Interviewer: What is the target, and where does the binder sit?

Designer: The target is a lipoprotein. The site spans strands and loops that mix arginines with tyrosines and other hydrophobic residues, and an 80-residue minibinder meets it with two helices. Nothing here is measured: all structures and outcomes are computed predictions.

Interviewer: The target sequence is: MRQPMMLIALSALGACASPLPPVDPKQAWVDLYTMTPGRVIMADRLDGKRLDDGRYFQVTPGKHELVVRFDYEIYSGGIMSEPRDRTCYLTVRFDNFKAGERYRLEARAPVMEPQVLLYDADRKVVVNEPSDVFCIP

The starting binder is: SYERIERLERHIERLIEALEIMGDMAAARELLREYDRLFLRAQETGDPARYIRELEALIAKWRAYLAQSAAGRALLRQIQ

Predicted structure:
Amino acid sequence: MRQPMMLIALSALGACASPLPPVDPKQAWVDLYTMTPGRVIMADRLDGKRLDDGRYFQVTPGKHELVVRFDYEIYSGGIMSEPRDRTCYLTVRFDNFKAGERYRLEARAPVMEPQVLLYDADRKVVVNEPSDVFCIP
Amino acid sequence: SYERIERLERHIERLIEALEIMGDMAAARELLREYDRLFLRAQETGDPARYIRELEALIAKWRAYLAQSAAGRALLRQIQ
């Protein structure tokens, strides 16, 4: 009795991730970014409506309200203490999304306080703080 | 040049995180203030070459600060 050499599909787990949808040239695309390994940024709500896909925003031209969920660790007791998880919901309002342009929304947490930056297609900062912050804890 | 700037900014963020992990919040806030000042100036002037030089100098300063302790040196080994 010889078991066939079954091809292990472990590498296929990454290949099974859904592709991003095609960019709509009539809309603006917003990439999500956080530079620190282990932190997570996700699209949560667009104009008050919950999103099913947290990897990006795609919005019509004009004014929108974007809410991201941002997960990061906070440190309270030095090297020997375990960090605590914090989740923040950060609201970004911007009036002038342009069709066919690609934006980048970046979240940071320097000294445990959350920040957001929205970059336009020319890499200029067009929003440099959230309009609302709600964190747990 | 944007890729280089992004790598340098990531390096700064990792230095801030290292200071937070050590519990050195005063130092973390000082680095943050210095970085924010450079970032705002770069947005105003649009001079990426100057910003790169300023970020490199800031990184060197704070790597030297962290290198003064064994804990800081251990964290630095994870930062490139």
């Amino acid at each position: 009795m010889r078991q066939p050499m079954m091809l292990i599909a472990l590498s296929a787990l990454g290949a099974c991730a859904s592709p991003l949808p095609p960019v709509d040239p009539k809309q603006a695309w917003v990439d999500l970014y956080t530079m620190t390994p282990g932190r997570v940024i996700m699209a949560d709500r667009l104009d008050g409506k919950r999103l099913d896909d947290g990897r990006y925003f795609q919005v019509t031209p004009g004014k929108h309200e974007l809410v991201v969920r941002f997960d990061y660790e906070i440190y309270s007791g030095g090297i020997m203490s375990e960090p605590r998880d914090r989740t923040c919901y950060l609201t970004v309002r911007f009036d002038n999304f342009k069709a066919g342009e690609r934006y980048r929304l970046e979240a940071r947490a320097p000294v445990m306080e959350p920040q957001v930056l929205l970059y336009d297609a020319d890499r200029k900062v067009v929003v440099n703080e959230p309009s609302d912050v709600f964190c747990i804890p | 040049s944007y890729e280089r700037i992004e790598r340098l900014e990531r390096h700064i963020e990792r230095l801030i995180e290292a200071l937070e992990i050590m519990g050195d919040m005063a130092a973390a806030r000082e680095l943050l203030r210095e970085y924010d000042r450079l970032f705002l100036r770069a947005q105003e002037t649009g001079d990426p070459a100057r910003y790169i030089r300023e970020l490199e100098a800031l990184i060197a300063k704070w790597r030297a600060y962290l290198a003064q302790s064994a804990a800081g040196r251990a964290l630095l080994r994870q930062i490139q």

Each candidate carries a swap in the binder and is compared with the template, the best design so far. Does Gln43Tyr weaken or strengthen the association?

Designer: It is predicted to weaken it. Gln43, in helix 2, rests against the target's Val125 and hydrogen-bonds to its backbone. With tyrosine, the binder has no reliable placement, perhaps because a bulky ring cannot reproduce that bond.

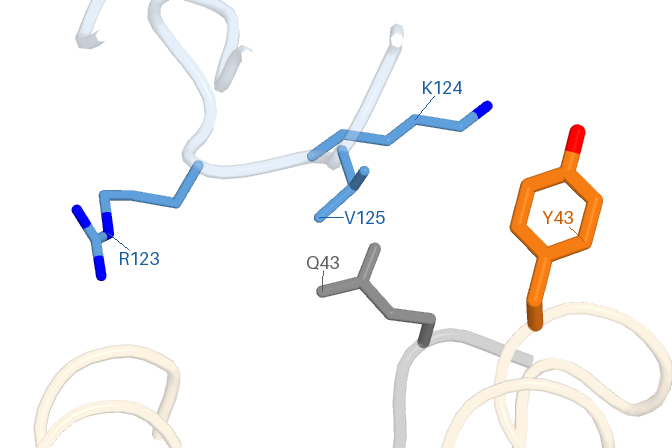
Gln43Tyr, with the old side chain in gray, the new one in orange, and target residues Arg123, Lys124 and Val125 in blue. Only one of the repeated predictions is pictured each time, with dashes for its possible hydrogen bonds; the discussion ignores those that don't recur across predictions.

Interviewer: Does Phe39Trp make this a better binder?

Designer: No, a worse one in the prediction. Phe39, in helix 2, also lies against the target's Val125. Tryptophan leaves the docking uncertain, so its larger ring may not fit.

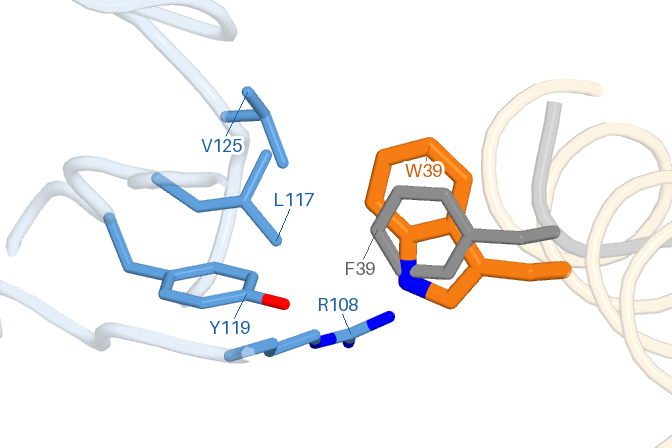
Phe39Trp beside target residues Arg108, Leu117, Tyr119 and Val125.

Interviewer: Were the binder to carry Arg29Met, how would it fare?

Designer: Likely on par with the template. Both side chains reach from helix 2 to the target's Val111, which suggests that this contact needs a nonpolar stretch of side chain more than a charge.

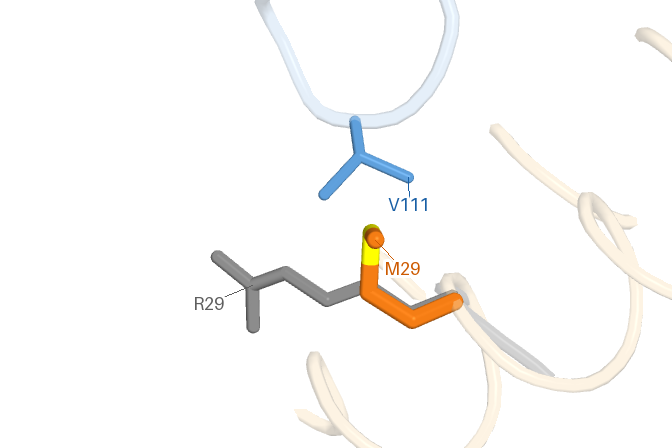
Arg29Met beside target residue Val111.

Interviewer: Is Arg10Glu likely to hurt the interaction?

Designer: No, it probably stays the same. Arg10, in helix 1, hydrogen-bonds to the target's Tyr33 and leans on its Met35. Glutamate keeps only the Met35 contact, so the hydrogen bond appears dispensable.

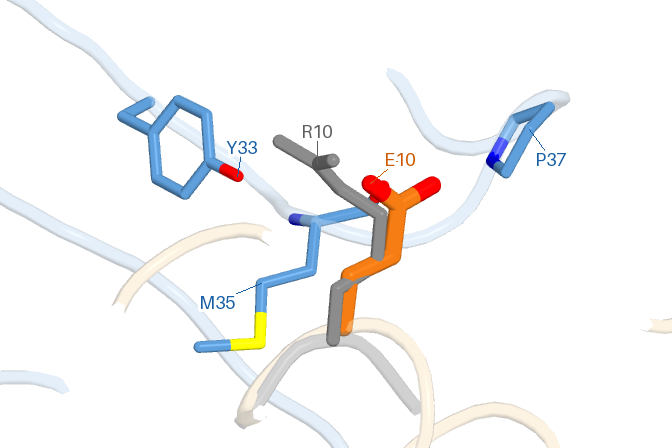
Arg10Glu with target residues Tyr33, Met35 and Pro37.

Interviewer: Does Leu32Lys weaken or strengthen the association?

Designer: It weakens the modelled association. Leu32, in helix 2, covers the target's Pro110, while the lysine candidate finds no dependable position. Burying a charge against proline's nonpolar ring is plausibly the cost.

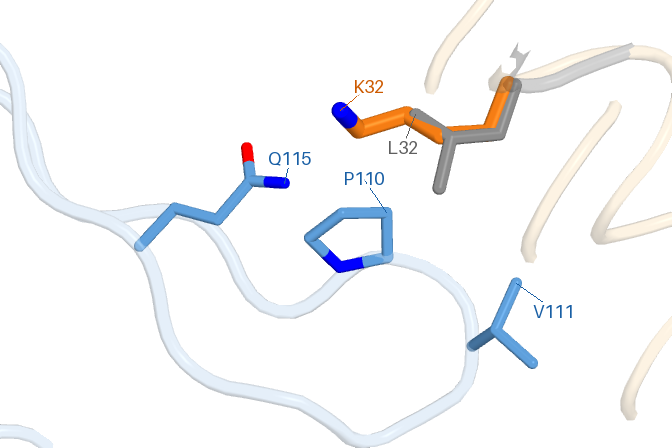
Leu32Lys, overlaid on the earlier design's pose, with target residues Pro110, Val111 and Gln115.

Interviewer: Does Tyr2Leu make a better binder?

Designer: No, it is predicted to be no different. At the start of helix 1, leucine lies against the target's Arg123 as tyrosine does. The binder's Ile21 also picks up a contact with the target's Ile79, without evident benefit.

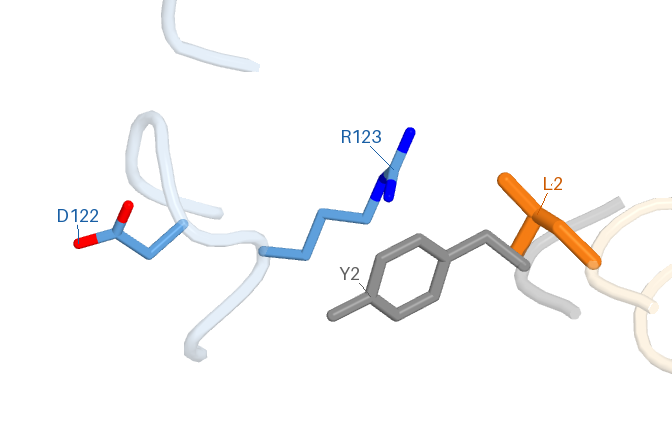
Tyr2Leu beside target residues Asp122 and Arg123.

Interviewer: How would a candidate carrying Phe39Tyr fare?

Designer: Likely worse than the template. The ring that touches the target's Val125 gains only a hydroxyl, yet the binder's placement becomes doubtful. Together with tryptophan, this suggests little room for anything longer than phenylalanine.

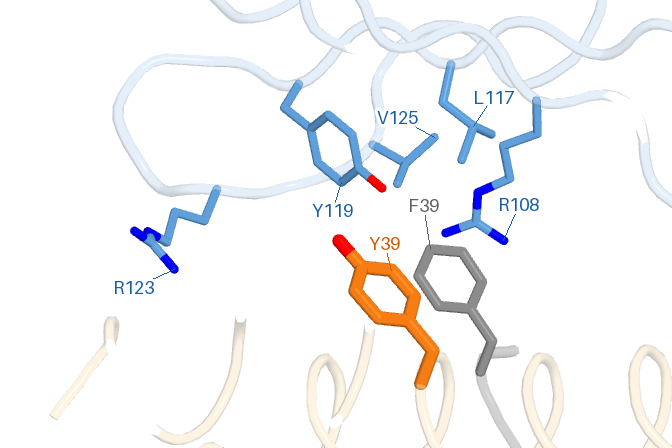
Phe39Tyr among target residues Arg108, Leu117, Tyr119, Arg123 and Val125.

Interviewer: Is Tyr2Asp likely to hurt the interaction?

Designer: No, the computed interaction stays about the same. Aspartate keeps the contact with the target's Arg123 and adds a salt bridge to it, while the binder's Glu13 pairs with the target's Arg39. Exposed salt bridges often bring little, since water already stabilizes the charges. The starting design remains the template.

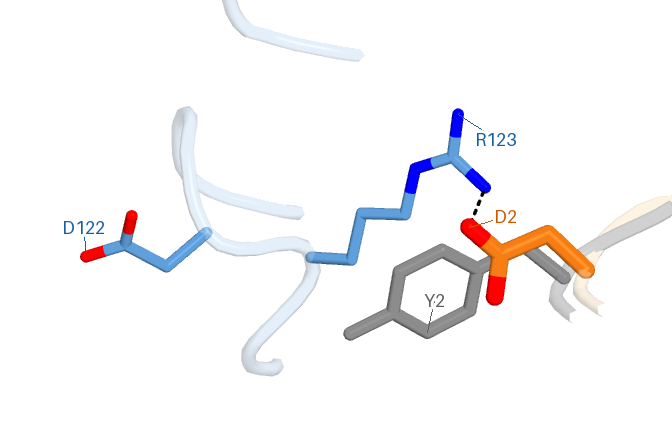
Tyr2Asp beside target residues Asp122 and Arg123.

Interviewer: Does Met22Gln weaken or strengthen the association?

Designer: Neither, according to the prediction. This helix 1 position makes no lasting contact with the target as methionine or as glutamine, which probably explains its tolerance.

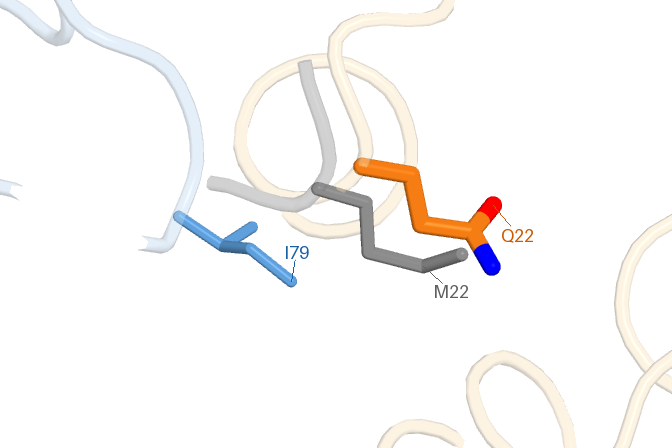
Met22Gln shown with target residue Ile79.

Interviewer: Does Glu6Asp make a better binder?

Designer: Yes, it is predicted to. From helix 1, either acid forms salt bridges with the target's Arg104 and Arg123. Elsewhere, the binder's Glu9 gains bridges to the target's Arg108 and Arg123, and the binder's Glu13 to the target's Arg39. The shorter side chain may settle the helix closer to these positive charges. Asp6 goes into the template.

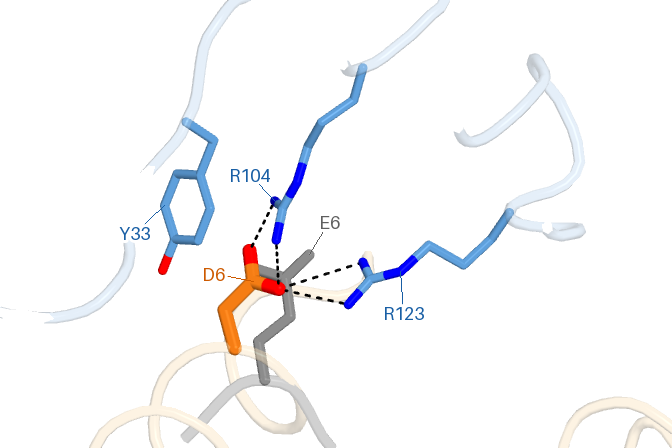
Glu6Asp with target residues Tyr33, Arg104 and Arg123.

Interviewer: Were that template to carry Phe39His, how would it fare?

Designer: Likely far better. In this template, Phe39 lies against the target's Leu117, Tyr119 and Val125. Histidine trades that packing for a hydrogen bond to Tyr119. The target's Arg108 also changes partners, gaining a salt bridge to the binder's Asp36 while losing its bridge to Glu9 and its hydrogen bond to Tyr35, both on the binder. A compact ring with a polar nitrogen seems to suit this spot. His39 joins Asp6 in the template.

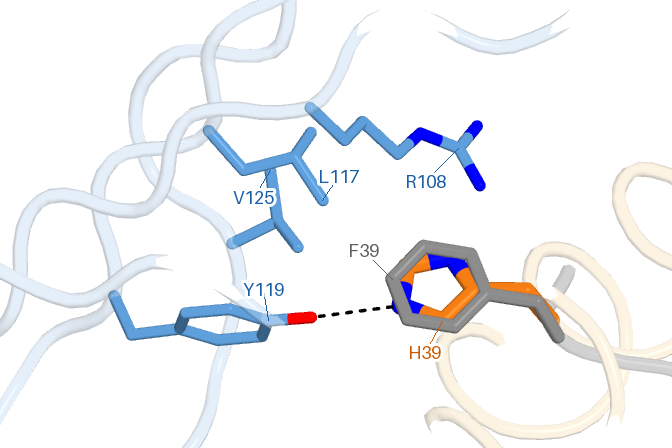
Phe39His among target residues Arg108, Leu117, Tyr119 and Val125.

Interviewer: Is Glu20Leu likely to hurt the interaction?

Designer: Yes, it is expected to hurt it badly. Glu20, in helix 1, hydrogen-bonds to the backbone of Val111 in a target loop. Leucine's side chain cannot make that bond, which may be why no convincing complex emerges.

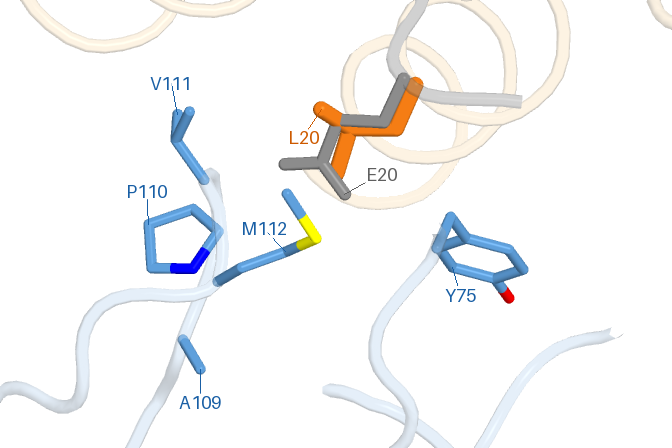
Glu20Leu with target residues Tyr75, Ala109, Pro110, Val111 and Met112.

Interviewer: Does His39Ser weaken or strengthen the association?

Designer: It greatly weakens the predicted association. Histidine bonds to the target's Tyr119, whereas serine leaves the binder without a trustworthy position. Polarity alone seems insufficient: serine is probably too short to reach the tyrosine or fill the ring's space.

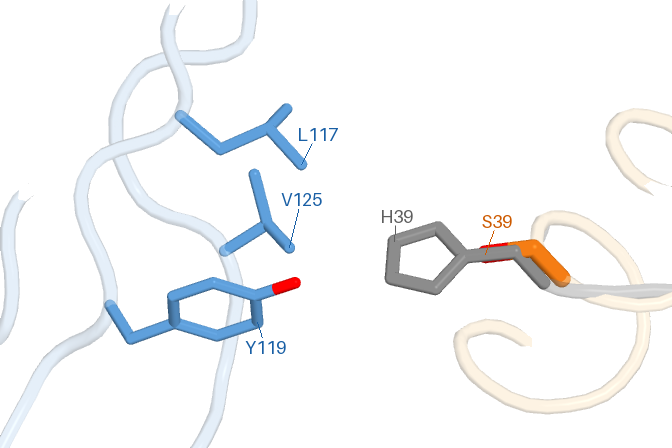
His39Ser beside target residues Leu117, Tyr119 and Val125.

Interviewer: Does Tyr2Gln make a better binder?

Designer: No, a worse one as modelled. Tyr2 now hydrogen-bonds to the backbone of the target's Asp122, besides touching its Arg123. Glutamine stays against Arg123 and bonds to it instead, and the binder's Gln43 gains a backbone hydrogen bond with the target's Lys124. Losing the Asp122 bond may be the cost, since the template that tolerates leucine and aspartate has no such bond to lose.

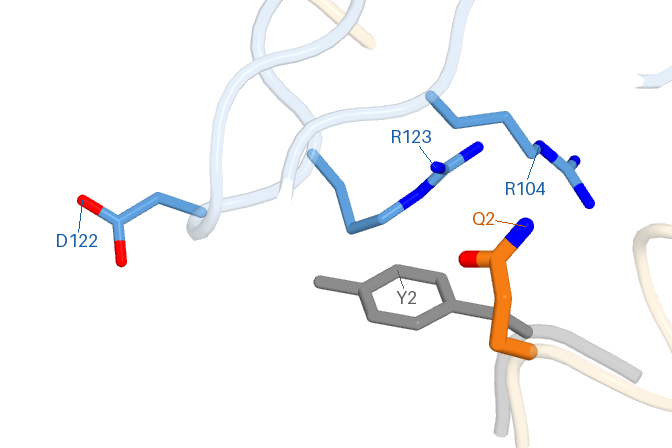
Tyr2Gln with target residues Arg104, Asp122 and Arg123.

Interviewer: How would the binder fare with Ile21Val?

Designer: Likely worse than the template. Ile21, in helix 1, nestles against the target's loop residues Tyr75 and Ile79. Valine keeps the Tyr75 contact and a hydrogen bond between its backbone and that of Ile79, but loses the packing against Ile79. Being a carbon smaller may leave it just out of reach.

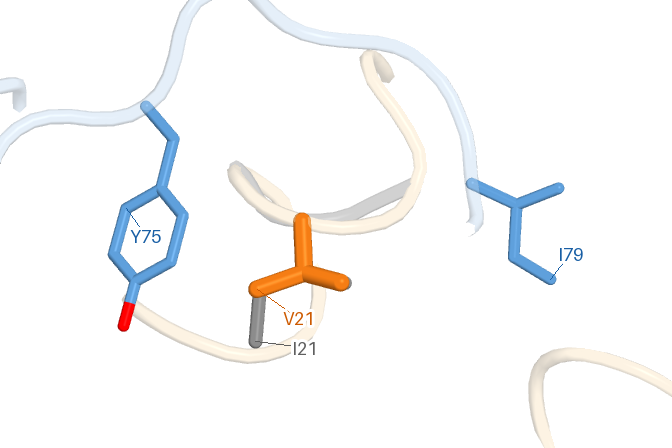
Ile21Val beside target residues Tyr75 and Ile79.

Interviewer: Is Glu13Phe likely to hurt the interaction?

Designer: No, it is predicted to help. Glu13, in helix 1, touches the target's Met35 and Arg108, forming a salt bridge with the latter. Phenylalanine gives up the bridge but lies against both and also reaches the target's Pro110. Arg108 loses its contact with the binder's Tyr35 and its bridge to the binder's Asp36. Covering this patch with a ring apparently outweighs those losses, and Phe13 enters the template.

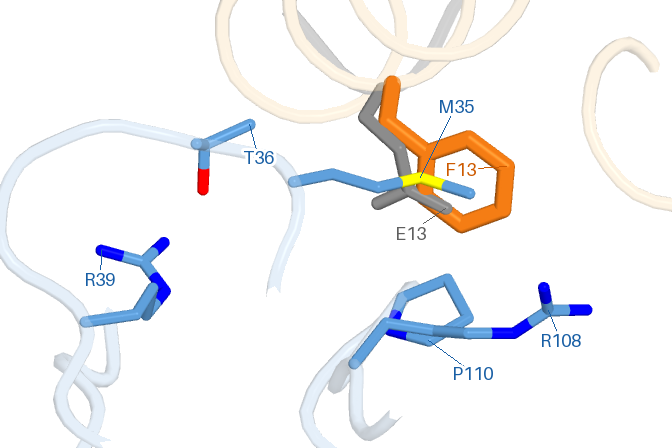
Glu13Phe among target residues Met35, Thr36, Arg39, Arg108 and Pro110.

Interviewer: Does Ala28Phe weaken or strengthen the association?

Designer: It sharply weakens the computed association. Ala28, in helix 2, only grazes the target's Val111. With phenylalanine the docking is unresolved, possibly because the gap is too narrow for a ring.

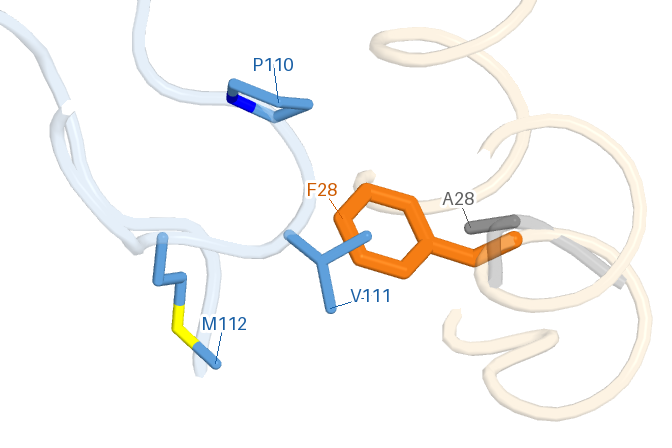
Ala28Phe, overlaid on the earlier design's pose, with target residues Pro110, Val111 and Met112.

Interviewer: Does Glu20Ile make a better binder?

Designer: No, it is predicted to be far worse. Isoleucine touches the target's Tyr75 but lacks glutamate's hydrogen bond to the backbone of the target's Val111. As with leucine, a hydrophobic side chain seems a poor substitute for that bond.

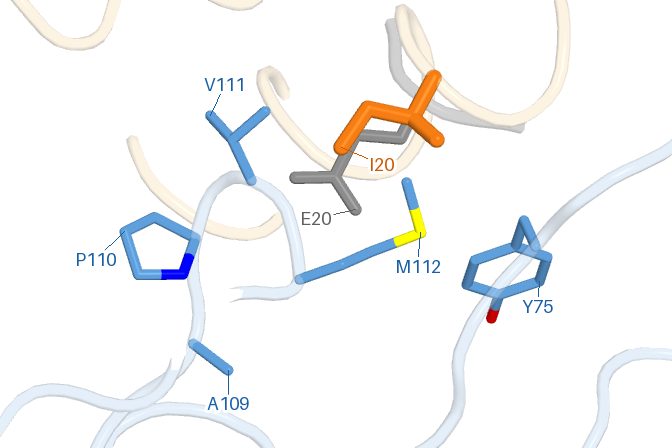
Glu20Ile with target residues Tyr75, Ala109, Pro110, Val111 and Met112.

Interviewer: Which design comes out best overall?

Designer: The one carrying Glu6Asp, Glu13Phe and Phe39His. It is predicted to be far better than the start, and its interface is modelled with confidence.

Its sequence is: SYERIDRLERHIFRLIEALEIMGDMAAARELLREYDRLHLRAQETGDPARYIRELEALIAKWRAYLAQSAAGRALLRQIQ

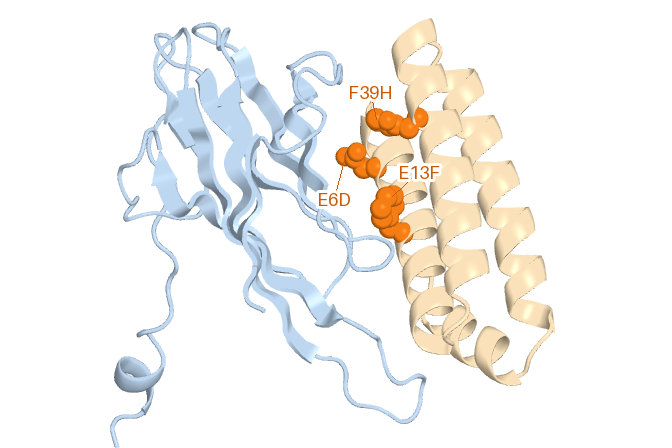
The whole final complex, with the target in pale blue, the binder in pale orange, and the side chains that differ from the start as orange spheres.

Interviewer: What does this target want from a binder?

Designer: On helix 1, the predictions favor a short acid at position 6, facing the target's Arg104 and Arg123, and an aromatic ring at 13, over its Met35, Arg108 and Pro110. They favor keeping Glu20 for the target's Val111 backbone, Ile21 for the loop bearing its Tyr75 and, in the improved design, Tyr2 for its Asp122 backbone.

On helix 2, they favor histidine at 39, bonded to the target's Tyr119, which brings the largest gain. They also favor Leu32 against the target's Pro110 and Gln43 along the backbone around its Val125. Binder positions 10, 22 and 29 look more forgiving, though each is judged on a single swap.

Interviewer: And what should a binder avoid?

Designer: The predictions disfavor bulky rings at 28 and 43, a positive charge at 32, branched hydrophobic residues at 20 and a shorter side chain at 21. At 39, they disfavor both rings larger than phenylalanine and a residue as small as serine. Added salt bridges do not reliably help, and the favored side chains are those whose size and chemistry both match the patch they face.